Side-chain replacements in a nanobody against UPF0251 protein BXY64_1991

The target is the bacterial UPF0251 protein BXY64_1991: MPRRTRLRKVVEPPRFKGYRPYGVNSKRRESIELLYEEYEAIKLADYDLMNHKEAAEIMGISRPTFARIYEAARRKIAQALVEAKNIKTVYGNAIMDKDWFVCNKCHARFNIPKTMTSDKCPACNSNDIESLNK

The starting nanobody, numbered sequentially along its chain, is: EVQLVESGGGVVQPGGSLRLSCAASGFKLLAYEMAWYRQAAGIERELIASIRGRRRIYYVDSVKGRFTISRDNSENTMYLQMNSLRAEDTGLYYCARGYYPNPIPDYWGQGTLVTVSS

Folding the sequences together gives this model.
């Protein structure tokens, strides 16, 4: 059995840690783990409206691999909706071309372009930022 | 090796038209929010139009109905068709690649000058 899965290019990570349903006691509910590559697949296909060939090329994977990731993502989202479960985003088998950060003060997620000299959060100007890449 | 190269600027009379191009290399345009900015003398760069995916298009009010943003994914090129040009449209036009959580562009072109005058 292979020990490593081919890394999937993720252009932009999720802006958030996850979702919690309102109107239920969500603090005690199990979380469904949505991988960054699963988030990316939904974004490319359903938000950006790309076909699977285009999306797979962007993610640096085969079309069949994209289809499996996309199907898994859709099933996880449906399960979370029907069963009123939390969604927690998890890094997964992803690679991001840019360095991404999260601000520990305001929780914004951003990248810092190499052409900029700032090492502060662009939303709140805090120095307290942390790398999001693994 | 990401590059954005604008072209198509020039001098035009009021009421005229120009088509700007932004040729991209090193990435696929479709994967990113792309934008046109305008900079008049003494003013900060102003976002005037943006495009993301196949449906998400924005225009600032001053150009709605006159300007059209588009792209050709096979040529990896973004366009700005500018019609009914006015003197206040004079400025340096930049294409830019923005990132979704923070729309601060991470790459800019060199700009192409548009001058609208008699």
């Amino acid at each position: 059995m292979p020990r490593r899965t081919r890394l999937r290019k993720v252009v932009e990570p999720p802006r958030f840690k996850g979702y919690r349903p309102y109107g239920v006691n969500s603090k005690r509910r199990e979380s469904i783990e949505l991988l960054y590559e699963e988030y990316e697949a939904i974004k490319l296909a359903d938000y950006d409206l790309m076909n699977h060939k285009e999306a797979a090329e962007i993610m640096g994977i085969s079309r069949p691999t994209f289809a499996r990731i996309y199907e898994a993502a859709r099933r996880k989202i449906a399960q979370a909706l029907v069963e009123a479960k939390n969604i927690k985003t998890v890094y997964g088998n992803a690679i991001m071309d840019k360095d991404w950060f999260v601000c520990n003060k305001c929780h914004a997620r951003f990248n810092i372009p190499k052409t900029m000299t700032s090492d502060k959060c662009p939303a709140c100007n805090s120095n307290d930022i942390e790398s999001l890449n693994k | 090796e990401v590059q954005l190269v604008e072209s198509g600027g020039g001098v035009v009379q009021p009421g005229g038209s120009l088509r700007l191009s932004c040729a991209a290399s090193g990435f696929k345009l479709l994967a990113y929010e792309m934008a046109w900015y305008r900079q008049a003398a003494g003013i900060e760069r102003e976002l005037i139009a943006s495009i993301r995916g196949r449906r998400r298009i924005y225009y600032v009010d001053s150009v709605k109905g006159r300007f059209t943003i588009s792209r050709d994914n096979s040529e990896n090129t973004m366009y700005l068709q500018m019609n009914s040009l006015r003197a206040e449209d004079t400025g340096l036009y930049y294409c830019a690649r923005g990132y979704y959580p923070n729309p601060i562009p991470d790459y800019w072109g060199q700009g192409t000058l548009v001058t609208v005058s008699s």

All structures and effects on binding described here come from computation, not experiment.

Does changing the binder's arginine 56 to leucine, in CDR2, weaken predicted binding? Result: yes, it does. Arg56 lies against the target's Tyr47 and hydrogen-bonds to it, whereas the leucine candidate finds no reliable placement on the target. Leucine is shorter and its side chain cannot hydrogen-bond, which may explain the loss. The starting design remains the template, the best design so far, on which each candidate is built.

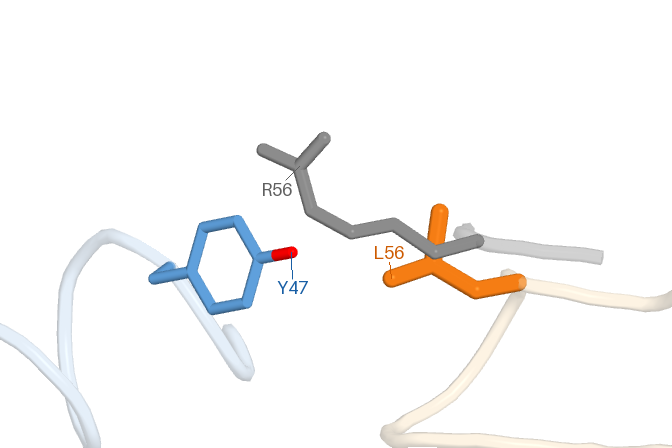
Arginine 56 to leucine beside target Tyr47, with the old side chain gray, the new one orange and target residues blue. Throughout, dashed lines are the polar contacts of just the one model drawn; the text follows the consensus of the predictions, so the two can differ.

Is a candidate combining arginine 56 to leucine with isoleucine 104 to valine predicted to bind less or more avidly than the template? Result: less avidly. Ile104, in CDR3, only grazes the target's Met116, and shortening it does not make up for losing Arg56. Again no dependable binding arrangement emerges, and the template stays.

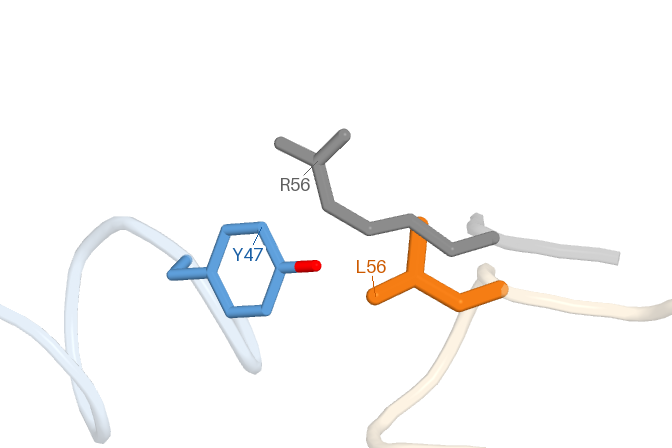
Arginine 56 to leucine in the double replacement, with target Tyr47.

Is arginine 55 to alanine, in CDR2, deleterious to modelled binding? Result: no, it is advantageous. Arg55 rests against the target's Leu49, while Ala55 makes no lasting contact in this candidate, so the contacts do not explain the gain. Ala55 joins the template.

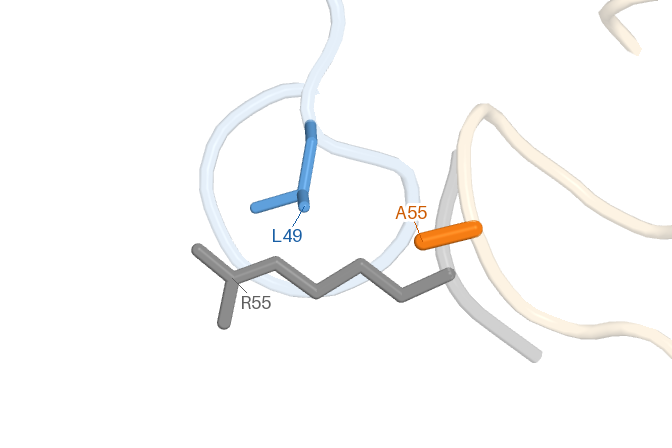
Arginine 55 to alanine, with target Leu49.

True or false: proline 101 to alanine with asparagine 102 to threonine, both in CDR3, changes predicted binding very little. Result: false; binding improves. Pro101 leans on the target's Arg15, whereas Ala101 fits against target Glu12, Pro13 and Trp100 and hydrogen-bonds through its backbone to Glu12. Unlike proline, alanine has a backbone NH to donate.

Asn102 only skims the target, but Thr102 sits against target Trp100 and hydrogen-bonds to the backbone of target Arg109. Elsewhere, binder Ile104 reaches target Pro122, and binder Arg54 loses its hydrogen bond to the backbone of target Leu49. Both replacements enter the template, and neither can be credited alone.

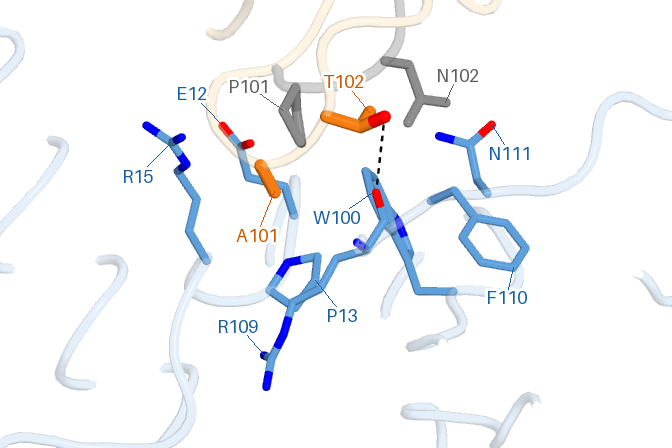
Proline 101 to alanine and asparagine 102 to threonine, with target residues including Glu12, Pro13, Arg15, Trp100 and Arg109.

Might a candidate with alanine 101 to proline and threonine 102 to glycine be expected to bind more poorly? Result: yes, poorer binding is expected. The hydrogen bonds and packing just gained at these positions vanish: Pro101 merely brushes target Arg15, and Gly102 holds no steady contact. The binder shifts, gaining contacts with target Asp97 and Pro113 but losing the Ile104 contact and the salt bridge from its Lys28 to target Glu57. Rigid proline beside flexible glycine may suit this loop poorly. The template keeps Ala101 and Thr102.

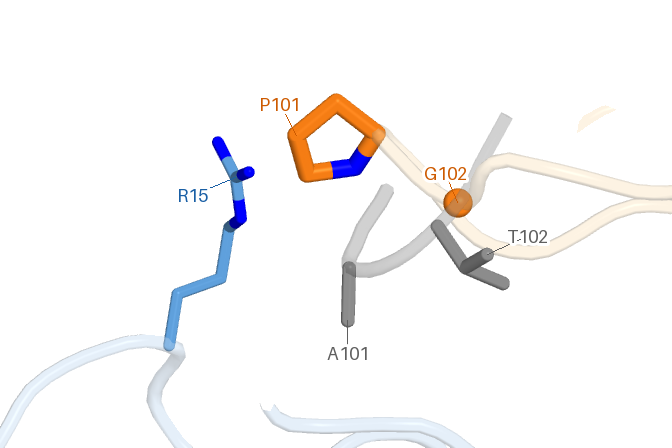
Alanine 101 to proline and threonine 102 to glycine near target Arg15, with the old binder laid onto the new pose.

Does lysine 28 to isoleucine, together with alanine 101 to serine, weaken binding? Result: no, predicted binding looks unaffected. In CDR1, Ile28 trades the salt bridge with target Glu57 for packing against that residue and neighboring Ile58. Ser101 keeps the backbone hydrogen bond to target Glu12 and adds hydrogen bonds to Glu12 and the backbone of target Pro13. The effects may cancel, or both may be small. The template is unchanged.

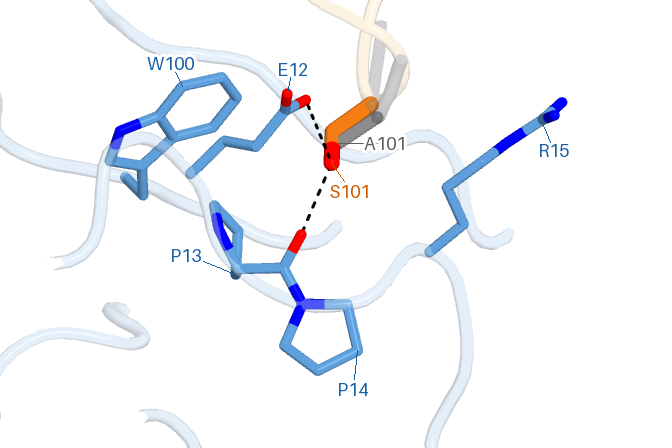
Alanine 101 to serine, with target Glu12, Pro13, Pro14, Arg15 and Trp100.

With arginine 54 to tyrosine and aspartate 106 to asparagine, should the nanobody bind less or more avidly? Result: more avidly, according to the prediction. In CDR2, Tyr54 preserves the backbone-to-backbone hydrogen bond with target Asp48 and the contact with target Leu49. It swaps a salt bridge to target Glu54 for a hydrogen bond, and also lies against that glutamate and target Met50.

In CDR3, Asn106 gives up aspartate's salt bridge with target Lys98 and rests on target Pro113. Among other adjustments, binder Arg97 is no longer near the like-charged Lys98, binder Ala55 meets target Leu49, and binder Arg56 hydrogen-bonds to target Tyr47, although Ala101 lets go of target Glu12. Both replacements are carried forward.

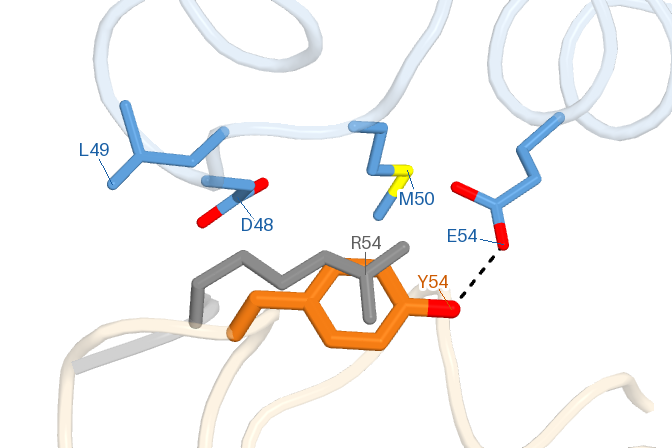
Arginine 54 to tyrosine, with target Asp48, Leu49, Met50 and Glu54.

Is lysine 28 to histidine, paired with threonine 102 to glutamine, deleterious to computed binding? Result: no, it is neutral. In the current template, Lys28 hardly reaches target Glu57 and Ile58, and Thr102 only grazes target Asn111. His28 and Gln102 settle more closely against those same residues, yet closer contact brings no evident benefit. Neither is kept.

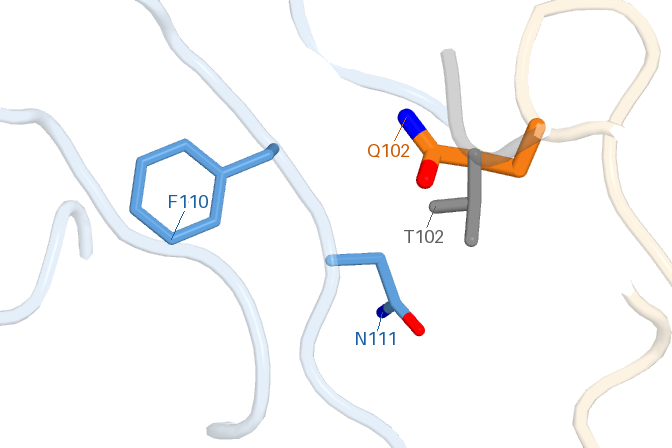
Threonine 102 to glutamine, with target Phe110 and Asn111.

True or false: returning the binder's tyrosine 54 to arginine changes predicted binding very little. Result: false; binding deteriorates. Arginine restores the salt bridge with target Glu54 but loses the packing against it and target Met50. Binder Ala55 also leaves target Leu49, and binder Arg56 loses a hydrogen bond to target Tyr47. Because Asn106 stays in place, this comparison isolates the value of tyrosine, whose broad ring probably covers this partly hydrophobic patch better. Tyr54 stays.

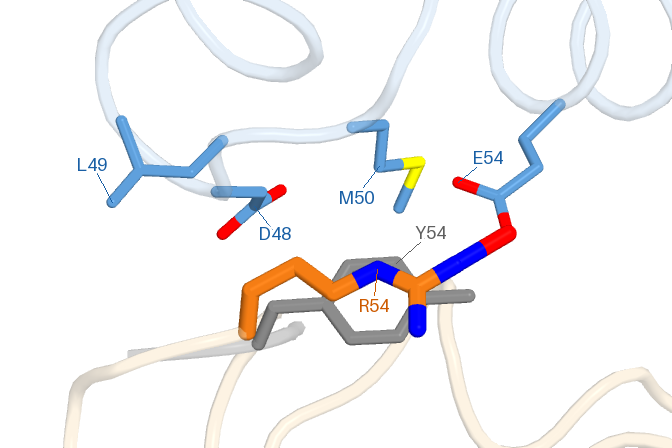
Tyrosine 54 to arginine, with target Asp48, Leu49, Met50 and Glu54.

Might tyrosine 54 to glycine, combined with tyrosine 100 to leucine, make the nanobody bind more poorly? Result: yes, poorer binding is expected. Gly54 retains only a glancing contact with target Asp48, and binder Leu30 and Ala55 lose packing too. In CDR3, Leu100 keeps the backbone hydrogen bond to target Glu12 and meets target Tyr47, but cannot make tyrosine's hydrogen bond to target Tyr39. Either replacement could contribute, and the template keeps both tyrosines.

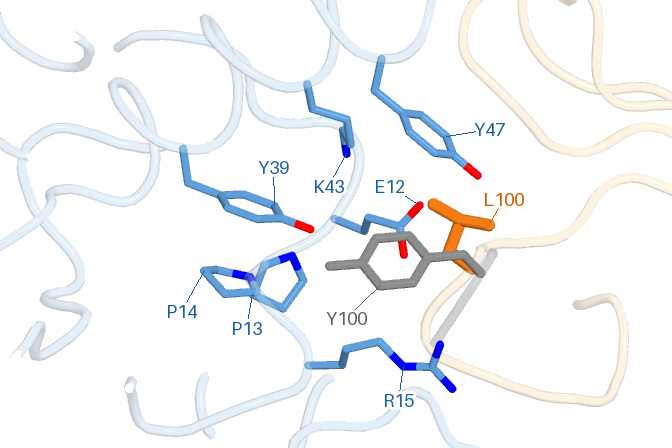
Tyrosine 100 to leucine, with target residues including Glu12, Tyr39 and Tyr47.

Does arginine 52 to asparagine, in CDR2, weaken predicted binding? Result: yes, by a large margin. Arg52 forms salt bridges with the target's Glu12 and Asp48 and lies against its Tyr47. Short, neutral Asn52 has no stable contact, and the binder adopts a different pose. Bridging those acidic residues seems to anchor the nanobody, outweighing any repulsion from nearby target Lys43. Arg52 stays.

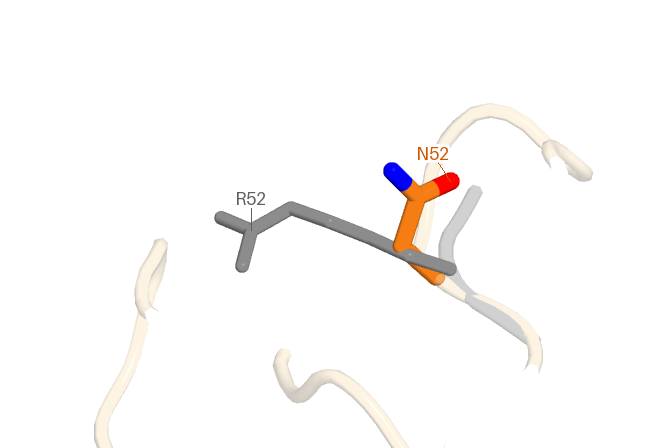
Arginine 52 to asparagine, with the old binder laid onto the new pose and no target residue close enough to draw.

Does alanine 101 to serine, on its own, make the modelled nanobody bind less or more avidly? Result: about equally avidly. Both residues rest against target Arg15, and serine adds backbone and side-chain hydrogen bonds to target Glu12. These may do little more than replace bonds to water, which would also fit the earlier neutral candidate containing Ser101. The template keeps alanine.

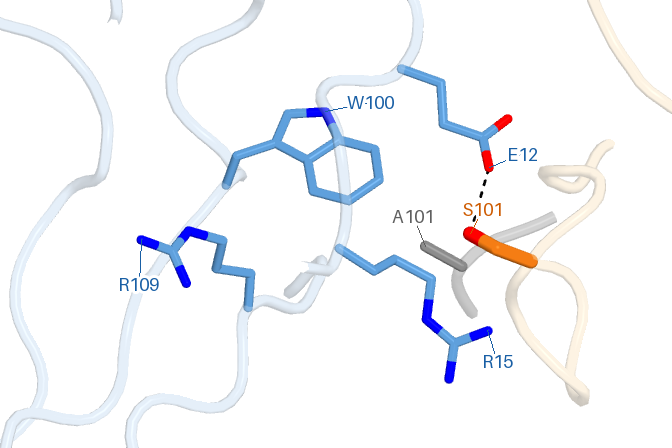
Alanine 101 to serine, with target Glu12, Arg15, Trp100 and Arg109.

Is changing the binder's tyrosine 54 to lysine deleterious? Result: yes, it is predicted to harm binding. Like arginine, lysine keeps the backbone bond to target Asp48 and forms a salt bridge with target Glu54, but misses target Met50. Binder Ala55 and Arg56 suffer the same losses as with arginine. A positive charge again appears a poor substitute for the ring, and the template stands.

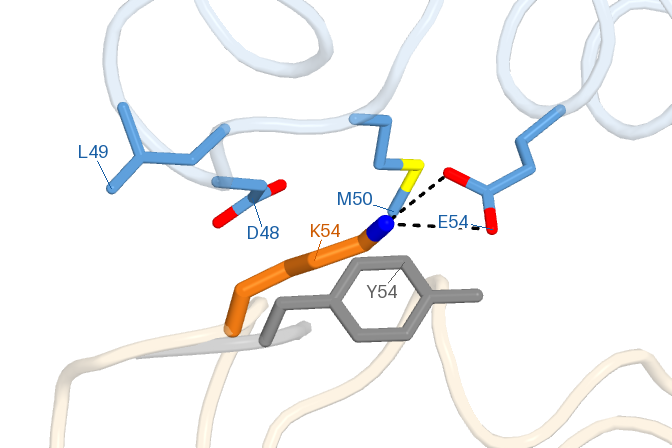
Tyrosine 54 to lysine, with target Asp48, Leu49, Met50 and Glu54.

True or false: leucine 30 to isoleucine with tyrosine 54 to arginine changes computed binding very little. Result: false; binding deteriorates sharply. Leu30, in CDR1, nestles against target Met50, Glu54 and Ile58, while Ile30 reaches only Met50. Binder Arg54 again lacks the ring's broad packing. The drop exceeds that for arginine alone, suggesting that isoleucine, which branches closer to the backbone, fits less well, at least alongside Arg54. Neither replacement is kept.

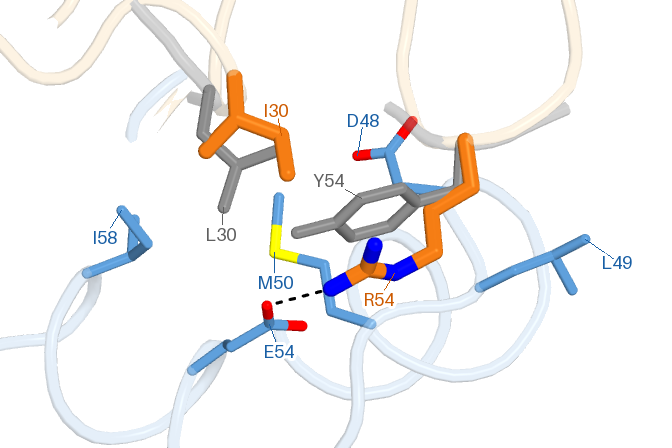
Leucine 30 to isoleucine and tyrosine 54 to arginine, with target Asp48, Leu49, Met50, Glu54 and Ile58.

Might glycine 98 to serine, in CDR3, be expected to give poorer binding? Result: no; predicted binding is similar. Neither residue touches the target consistently. Binder Tyr100 gains packing and a hydrogen bond with target Tyr47, without apparent benefit, so Gly98 stays.

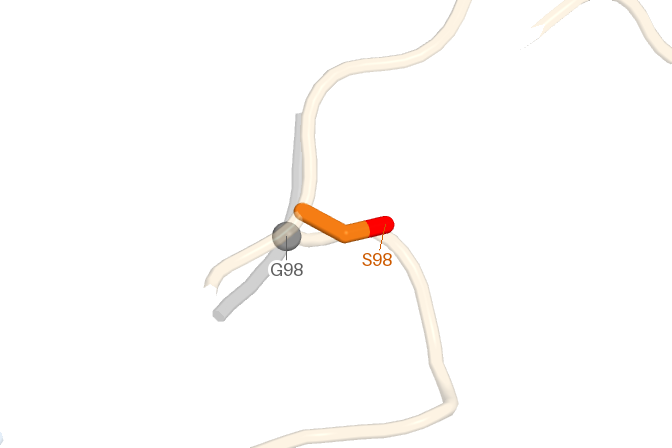
Glycine 98 to serine, with no target residue close enough to draw.

The best design in the series carries Tyr54, Ala55, Ala101, Thr102 and Asn106. It is predicted to bind far better than the start, with moderate confidence in the modelled interface. Its sequence is: EVQLVESGGGVVQPGGSLRLSCAASGFKLLAYEMAWYRQAAGIERELIASIRGYARIYYVDSVKGRFTISRDNSENTMYLQMNSLRAEDTGLYYCARGYYATPIPNYWGQGTLVTVSS

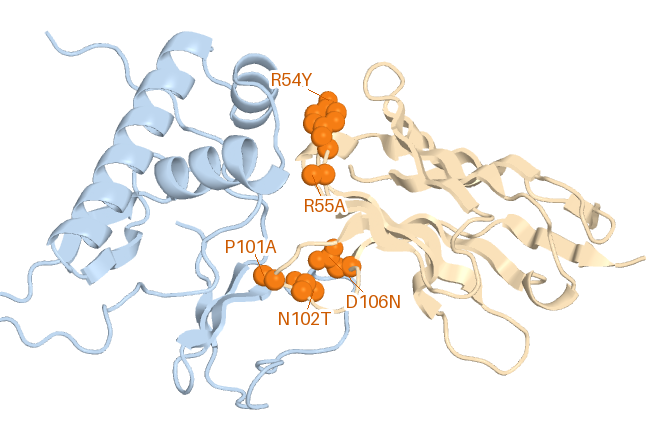
The final complex, with the target pale blue, the binder pale orange and side chains that differ from the start as orange spheres.

Against this target, the predictions favor a binder anchored through CDR2. Position 52 calls for a long, positive arginine between target Glu12 and Asp48, position 54 for a tyrosine across target Leu49, Met50 and Glu54, and position 56 for an arginine that can hydrogen-bond to target Tyr47. Small alanine is preferred to arginine at 55. In CDR1, Leu30 appears to suit the surface around target Met50 and Ile58. In CDR3, Tyr99 and Tyr100 supply packing and hydrogen bonds around target Glu12, though neither is tested alone, and Ala101 with Thr102 is favored as a pair.

The predictions argue against asparagine at binder position 52, leucine at 56 and a positive side chain at 54. Glycine at 54, leucine at 100, isoleucine at 30, and proline at 101 with glycine at 102 also fare poorly in the combinations tried. An extra hydrogen bond or salt bridge does not by itself ensure better predicted binding, especially when it costs packing.